Side-chain replacements in a nanobody against a redoxin domain-containing protein

The target is a redoxin domain-containing protein from Opitutaceae.

Target sequence: MHRLILILALFGGSRSFANQPPLPTGKDLDGQIVAPFNPSSEIRAVVLFFTAPDCPIANRYAPAIQRLAREFEEHHIQSWLVYADDLADADAIRKHRSDFDFELPAVIDRSFGIADYVQADVTPEAIVIVFSEESRAPTVVYRGRIDDQYQDFGKYRPVATQHDLRDLLEQIAAGNVPRLTTTKAIGCYIPRPLLR

Starting nanobody, numbered sequentially along the chain: QVQLVESGGGLVQAGGSLRLSCAASGIISILRSMGWYRQAPGKERELVAGIRLALGTTYYADSVKGRFTISRDNAKNTVYLQMNSLKPEDTAVYYCAAKSYGAPEFNYWGQGTQVTVSS

Structure prediction before any mutation:
């Protein structure tokens, strides 16, 4: 039966594949569509760093984000800054990137489709996605904090003692496919639409 | 922790103007947003206008766009609501509200100030 998608839409014995929603996209600062979940074939993994220009905790992590993005780029790990904000101000984002010398690409997630798909709640929060070699299907393998420097909002260590994201990226760079790890991210809530 | 004090409410004729003020005090460094809600008799409370304090980005309910302006003075930790072309439908108790960085919703509230627009 070469109607596999139509057969699956017509009730195969497993979960239906008909009407699967497309993978979410966003826009860059020039308004062009960008697709973090459909990278070029040489990319082994994608890291999403949720951030906001007015989040003090996210801004404290900006140097670490930049170092991680640079360090793992040579391992075919592509990193994105994700600005999940329906009121995103492109000039504020451009200033934010200039102030912190960010070189990694930015995606504006005005619909929150990216944040919802990966279940991000705060800034800073990191999501790591790996892609199957056969189908290039995305799989989330990490969701959470960059490190343990913040114990709670307003409470932090001088120096992090656990480097959860770095440790996971090192496994991927070594050729391992880690199981999903989740940690609690401390930060500013993603600014979802105001209540009516 | 944070206290919000409104001022500037009162009685005004339709077509007139009022300016509301909201002064924040306490641990104000935790505040991300401030705004104004209103509640008319028999109605649910609704967001009127909001501002991101660090960015200056503003939001307005459709019913007040072009008539109301929210602004901030970060040196005084105060936000203002300039209300022009007032209508009887704008009659309500107006509440100042603030949202901290660690909260998903507005979590600090003033006592409210009455605005009455006579026809």
């Amino acid at each position: 039966m070469h109607r596999l998608i139509l057969i699956l839409a017509l009730f195969g014995g497993s979960r239906s594949f008909a009407n699967q929603p497309p993978l979410p996209t966003g826009k860059d600062l020039d308004g062009q569509i960008v697709a973090p979940f459909n990278p070029s074939s040489e990319i082994r993994a994608v890291v999403l760093f949720f951030t906001a220009p007015d989040c003090p905790i996210a801004n404290r992590y900006a140097p670490a984000i930049q170092r991680l993005a640079r360090e793992f780029e040579e391992h075919h790990i592509q990193s994105w800054l994700v600005y999940a904000d329906d009121l995103a101000d492109a000039d504020a984002i451009r200033k934010h990137r200039s102030d912190f010398d960010f070189e990694l690409p930015a995606v504006i997630d005005r619909s929150f489709g990216i944040a919802d798909y990966v279940q991000a709640d705060v800034t800073p929060e990191a999501i790591v996605i790996v892609f199957s070699e056969e189908s290039r299907a995305p799989t989330v393998v990490y969701r959470g904090r960059i490190d343990d420097q913040y114990q709670d909002f307003g409470k932090y260590r001088p120096v992090a003692t656990q480097h959860d994201l770095r440790d996971l990226l090192e496994q991927i760079a070594a050729g391992n496919v880690p199981r999903l790890t989740t940690t609690k991210a401390i930060g500013c809530y993603i600014p979802r639409p105001l209540l009516r | 922790q944070v206290q919000l004090v409104e001022s500037g409410g009162g009685l005004v004729q339709a077509g007139g103007s009022l300016r509301l003020s909201c002064a924040a005090s306490g641990i104000i460094s935790i505040l991300r947003s401030m705004g104004w809600y209103r509640q008319a008799p028999g109605k649910e409370r609704e967001l009127v206008a909001g501002i991101r304090l660090a960015l200056g980005t503003t939001y307005y309910a459709d019913s007040v766009k072009g008539r109301f302006t929210i602004s901030r003075d970060n040196a005084k930790n105060t936000v203002y609501l300039q209300m022009n072309s007032l209508k009887p439908e704008d009659t309500a108790v107006y509440y100042c509200a603030a949202k901290s960085y660690g909260a998903p919703e507005f979590n600090y509230w003033g006592q409210g100030t009455q605005v009455t627009v006579s026809s």

All structures and effects described here are computed predictions, and none has been confirmed by experiment.

The first trial applies R52K/Y101I to the starting design, which serves as the template until a variant outranks it. Binder R52, in CDR2, forms salt bridges with target D54 and D85. Binder Y101, in CDR3, lies against target P56, F153 and C188 and hydrogen-bonds to the backbones of D54 and Y189. The variant shows a large loss of predicted affinity, and no reliable complex emerges. Lysine lacks arginine's broad charged group and isoleucine lacks a flat ring, so either replacement could be responsible.

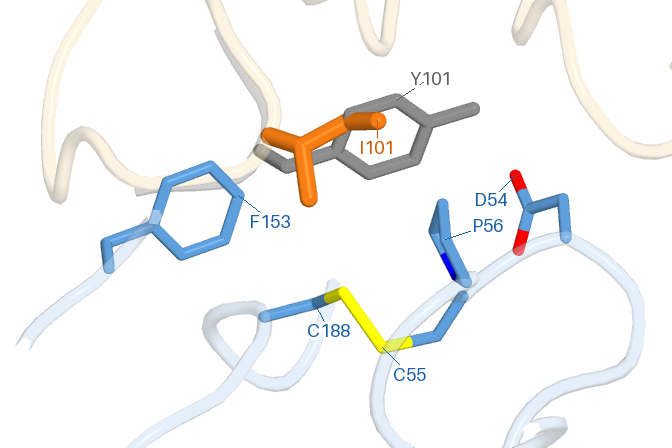
Y101I laid onto the template's pose beside target D54, P56, F153 and C188, with the old side chain gray, the new one orange and target residues blue. Dashes in these pictures mark polar contacts in a single prediction; some don't hold up in repeat predictions, and the text doesn't count them.

In G102P/P104V, binder G102 starts out grazing target F153, G187 and Y189, while P104 rests on Y189. With these replacements, binding would probably be about the same. The new proline reaches target F153, and the valine keeps Y189 and adds L195. The extra contacts bring no evident benefit, and the template stays.

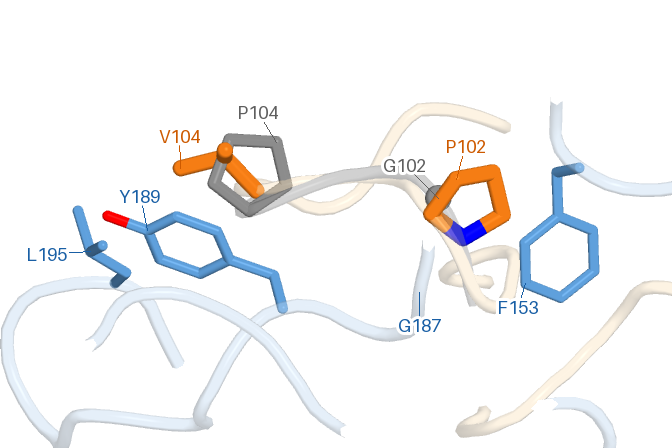
G102P/P104V with target F153, G187, Y189 and L195.

T57L/A103S alters binder T57, which sits against target L87, and A103, which only brushes Y189. Predicted affinity improves, and this variant becomes the template. Leucine covers target L87 and A88, while serine remains marginal. Binder R32, L55 and Y101 also gain contact with target P191, P53 and D54, respectively. A larger nonpolar side chain plausibly suits the L87 patch, although its effect is not separated from that of the serine.

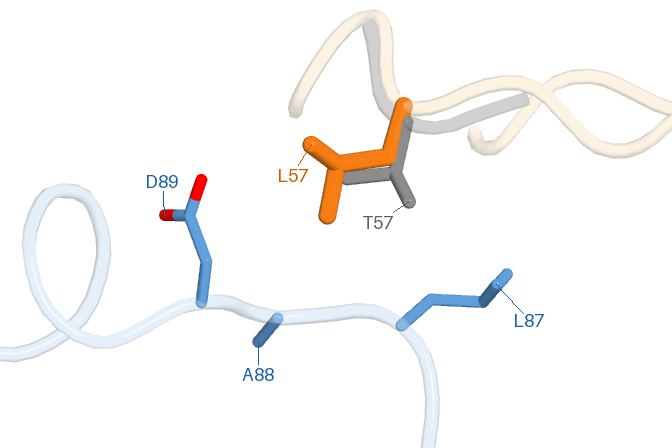
T57L with target L87, A88 and D89.

L57M/Y101F replaces the leucine on target L87 and A88 and removes the hydroxyl from the tyrosine bonded to the backbone of target D54. The modelled interaction roughly matches that of the template, which is retained. Methionine touches only L87. Phenylalanine gives up the D54 hydrogen bond but keeps the backbone pairing with Y189 and lies against D54, P56, F153 and C188. Binder R52 also loses its salt bridge to D54. The ring appears to matter more than its hydroxyl.

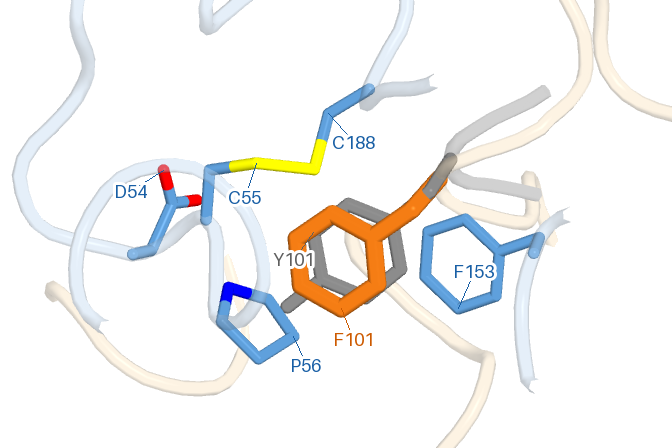
Y101F with target D54, P56, F153 and C188.

R52V/L57Y removes the binder arginine paired with target D54 and D85, along with the leucine on L87 and A88. Predicted affinity is about level, and neither replacement is kept. The pose shifts: valine scarcely reaches D54, while tyrosine contacts L87 and D89 and hydrogen-bonds to the D89 backbone. These contacts may offset the lost salt bridges, so R52 is not indispensable in every setting.

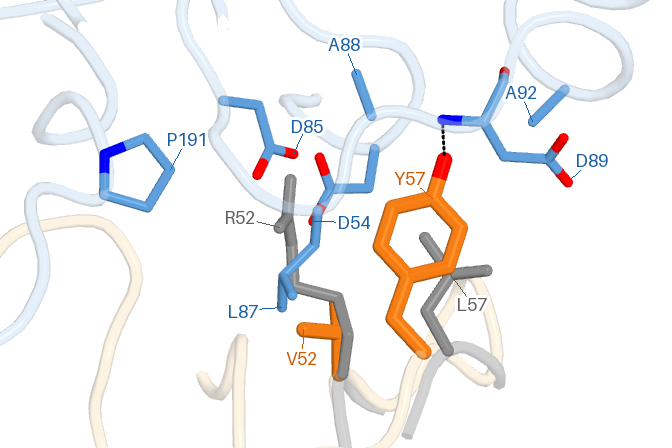
R52V/L57Y with target D54, D85, L87, D89 and P191.

T58A/Y101F pairs a replacement at binder T58, on the fringe of target L87, with renewed removal of the hydroxyl that bonds to target D54. Binding would probably be improved, and the variant becomes the template. Alanine remains peripheral, and phenylalanine again lies against D54, P56, F153 and C188. Because Y101F gave parity alongside L57M, either methionine masked a benefit or alanine contributes indirectly. The contacts do not decide between these readings.

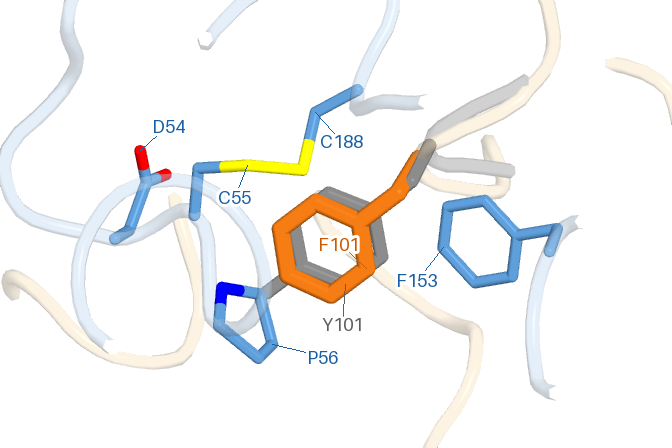
Y101F with target D54, P56, F153 and C188.

L57Y/S103G changes binder L57, on target L87 and A88, and S103, at the edge of Y189. Predicted affinity declines, so the template stands. Tyrosine here touches only L87, without the D89 hydrogen bond, and binder R32 and E105 lose their packing against target D54 and L194. Glycine may loosen CDR3, or the tyrosine may simply fit poorly without that bond.

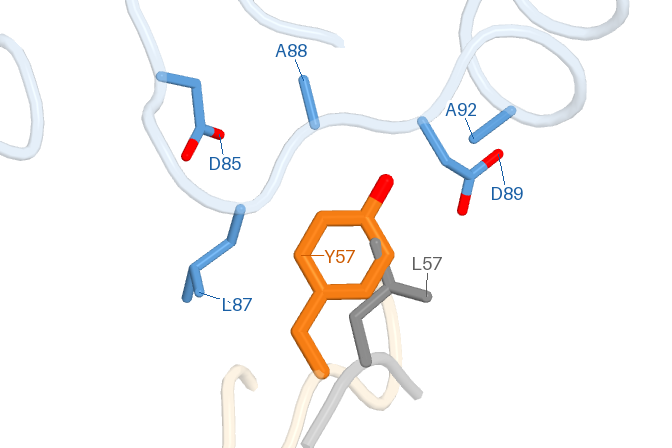
L57Y with target D85, L87, A88 and D89.

R32K/K99H involves CDR1 and CDR3. Binder R32 forms a salt bridge with target D54, hydrogen-bonds to the Y189 backbone and lies against P191, whereas K99 only skims R192. The modelled interaction is weaker than that of the template. Lysine makes just glancing contact with the arginine's partners, and histidine finds no steady partner. Positive charge alone seems insufficient at position 32, probably because arginine's guanidinium group can donate hydrogen bonds in several directions at once.

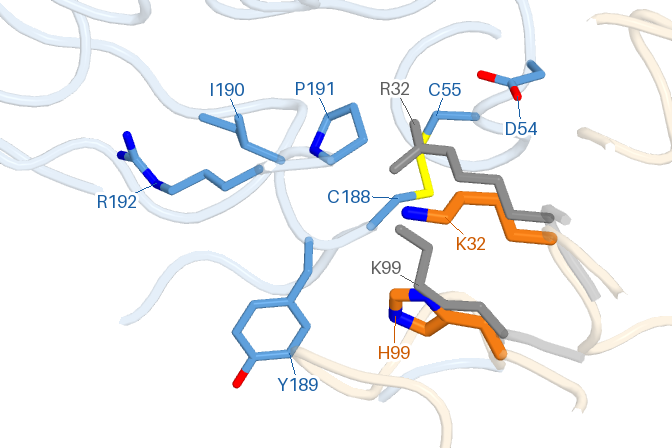
R32K/K99H with target D54, Y189, P191 and R192.

F101K/S103Q replaces the binder ring lying among target D54, P56, F153 and C188, and the serine bordering Y189. Predicted affinity falls sharply, with no dependable pose. Lysine might seem a match for nearby D54, but it puts a flexible, charged chain on a largely nonpolar patch. That is the likelier cause, though glutamine may contribute.

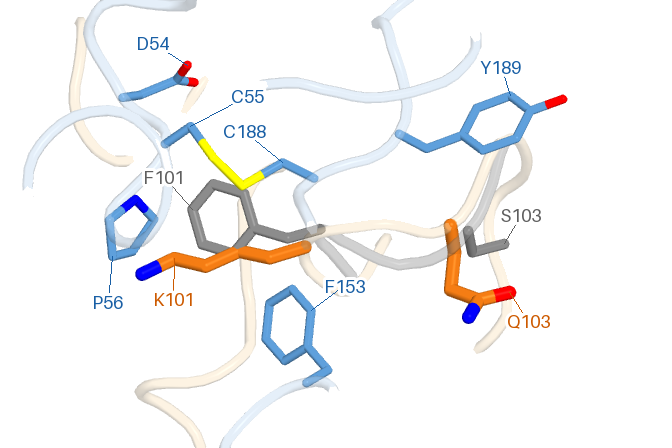
F101K/S103Q laid onto the template's pose beside target D54, P56, F153, C188 and Y189.

L57Y/K99I again replaces the leucine on target L87 and A88, this time with the lysine near target R192. Binding would probably be little changed, and the template remains. Tyrosine regains the D89 backbone hydrogen bond, isoleucine has no steady contact, and some packing elsewhere is lost. Tyrosine at 57 thus accompanies parity when it makes this bond and a decline when it does not, although the companion replacements differ.

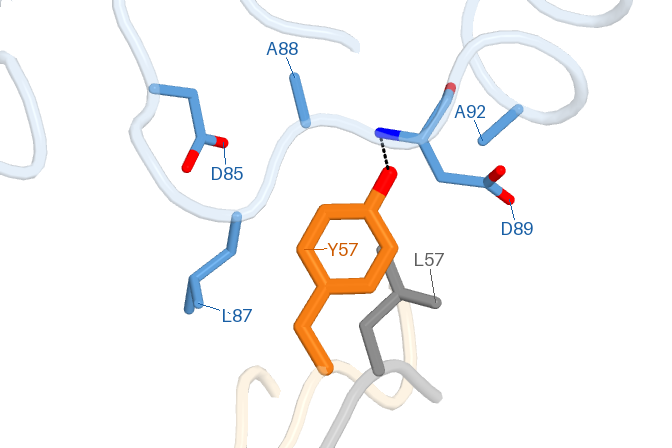
L57Y with target D85, L87, A88 and D89.

R32V/P104D removes the binder arginine linking target D54, Y189 and P191, and the proline resting on Y189. Predicted affinity drops far below that of the template. Valine hardly touches D54. Aspartate still contacts Y189, but binder F101 loses its backbone pairing with that residue, and a new hydrogen bond from K99 to the target L195 backbone does not compensate. Loss of the arginine and of proline's rigidity may together unseat CDR3.

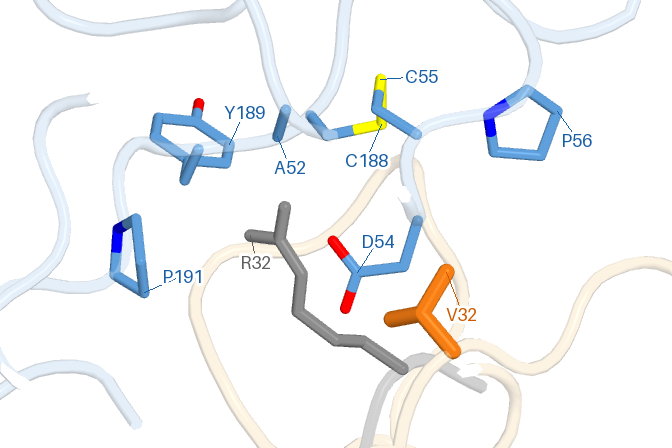
R32V with target D54, C55, Y189 and P191.

R32K/P104D changes the same binder residues, with their contacts to target D54, Y189 and P191, but preserves the positive charge at 32. The modelled interaction is far weaker than the template's, and no credible pose is found. Since R32K cost less alongside K99H, aspartate probably adds harm of its own, perhaps by placing a negative charge against the Y189 ring.

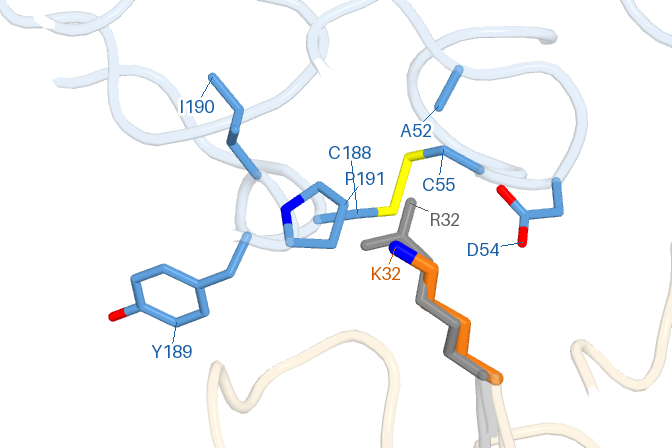
R32K with target D54, C188, Y189 and P191.

S103T/P104V alters binder S103, which brushes target Y189, and P104, which rests on it. Predicted affinity is at parity, and the template is unchanged. Threonine stays marginal, while valine contacts Y189 and L194. As in the earlier P104V variant, a compact nonpolar side chain appears able to stand in for proline.

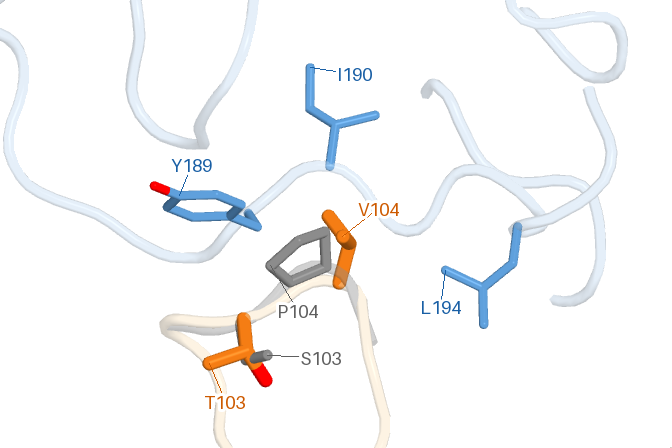
S103T/P104V with target Y189, I190 and L194.

Y59L/G102L replaces binder Y59, which in this template lies against target L87, and G102, which grazes Y189. Binding would probably be improved, and the variant becomes the template. L59 keeps the L87 contact, L102 reaches target F153, and binder R52 adds a salt bridge to target D86, though R32 and E105 lose some packing. Leucine may bury F153 usefully, but proline at 102 also reached it without a gain, and the two leucines are not tested separately.

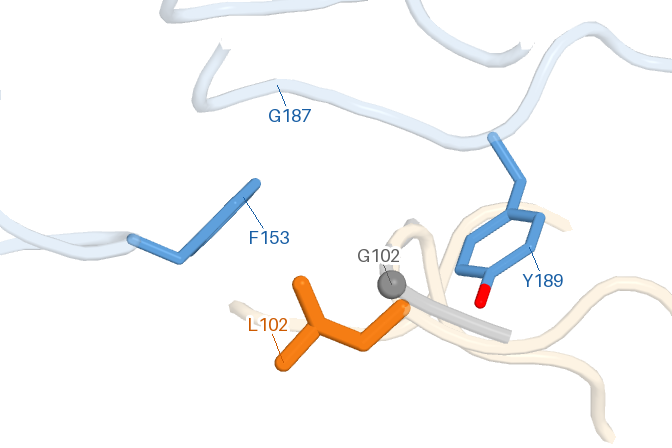
G102L with target F153, G187 and Y189.

R32V/R52H replaces both binder arginines that engage target D54 and P191, with R52 now also paired to D85 and D86. Predicted affinity declines steeply, and the complex has no reliable pose. Valine is uncharged and histidine is short and mostly neutral, so the target's acidic cluster is probably left without a counter-charge.

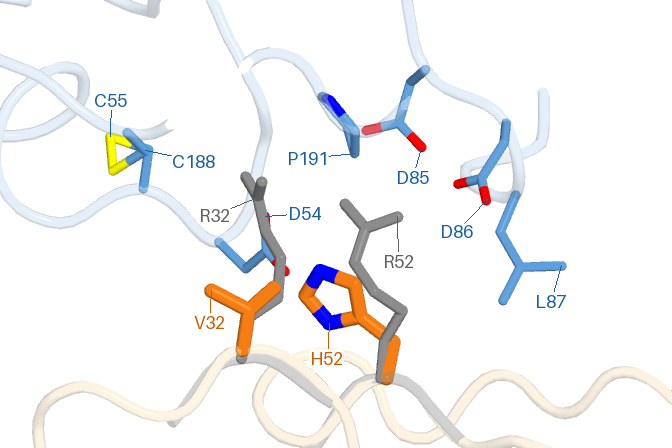
R32V/R52H laid onto the template's pose beside target D54, D85, D86 and P191.

L55D/F101E changes binder L55, on target P53 and D54, and F101, on D54, P56, F153 and C188. The modelled interaction is much weaker than the template's, again without a trustworthy pose. Both replacements trade nonpolar surface for a carboxylate near target D54, so lost packing and charge repulsion are both likely.

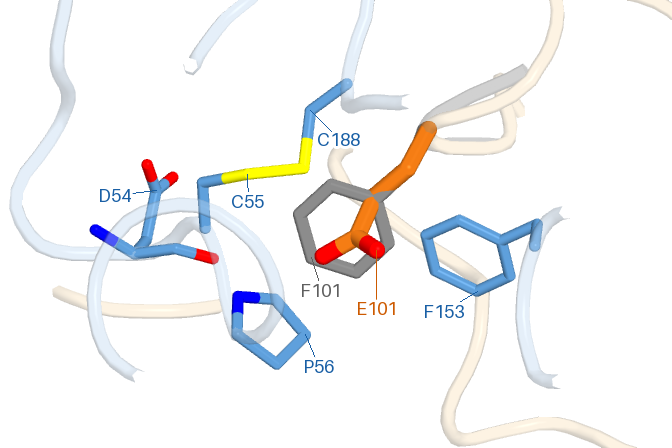
F101E with target D54, P56, F153 and C188.

R32K/L59I alters the binder arginine joining target D54, Y189 and P191, and the leucine on target L87. The variant suffers a large loss of predicted affinity and is set aside. Isoleucine retains L87, but lysine once more barely reaches the arginine's partners. Binder R52 loses target D86 and P191, and framework Y37 loses its hydrogen bond to the target R196 backbone. The recurring losses with R32K point to the lysine, though isoleucine may share the cost.

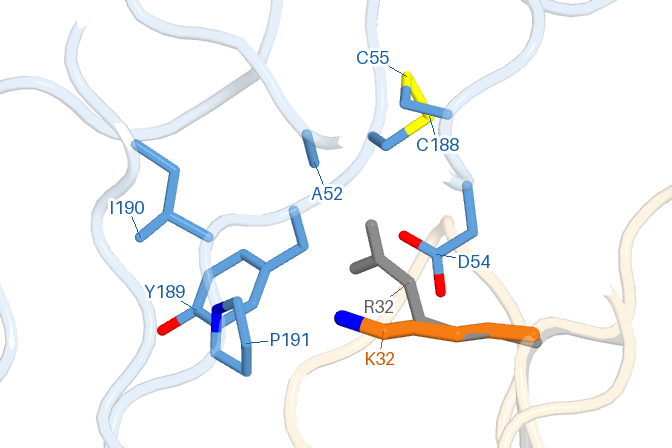
R32K with target D54, C188, Y189 and P191.

The best design is the template established by Y59L/G102L. It carries T57L/T58A/Y59L/Y101F/G102L/A103S, has a confidently modelled interface, and is predicted to bind far better than the starting design.

Final sequence: QVQLVESGGGLVQAGGSLRLSCAASGIISILRSMGWYRQAPGKERELVAGIRLALGLALYADSVKGRFTISRDNAKNTVYLQMNSLKPEDTAVYYCAAKSFLSPEFNYWGQGTQVTVSS

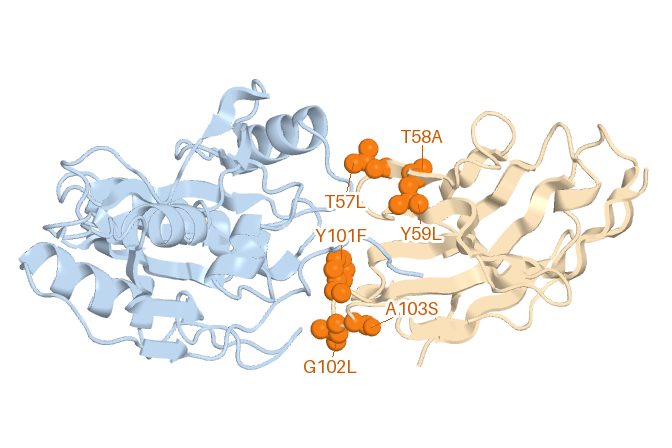
The final complex, with the target pale blue, the binder pale orange and the side chains that differ from the start shown as orange spheres.

The predictions favor a binder that meets the target's acidic loops with arginine and surrounds those contacts with nonpolar side chains. Arginine at binder position 32 ties target D54 to the Y189 backbone, and every variant lacking it fares worse, including those with lysine. Arginine at 52 engages target D54, D85 and D86, and its loss is tolerated only in a shifted pose with tyrosine at 57. Position 101 favors an aromatic ring against target P56, F153 and C188, with its backbone paired to Y189 and no need for a hydroxyl.

Around this core, the favored design places leucines at binder position 55 on target P53 and D54, at 57 and 59 on L87, and at 102 on F153. Proline or valine suits position 104 on target Y189, while binder L47 and F106 cover L194 and Y37 meets R196. Positions 58, 99 and 103 make little direct contact. The predictions argue against shortening or neutralizing R32, replacing the ring at 101 with an aliphatic or charged side chain, and introducing acidic residues near target D54 or Y189, with the reservation that each of these is seen only alongside another replacement.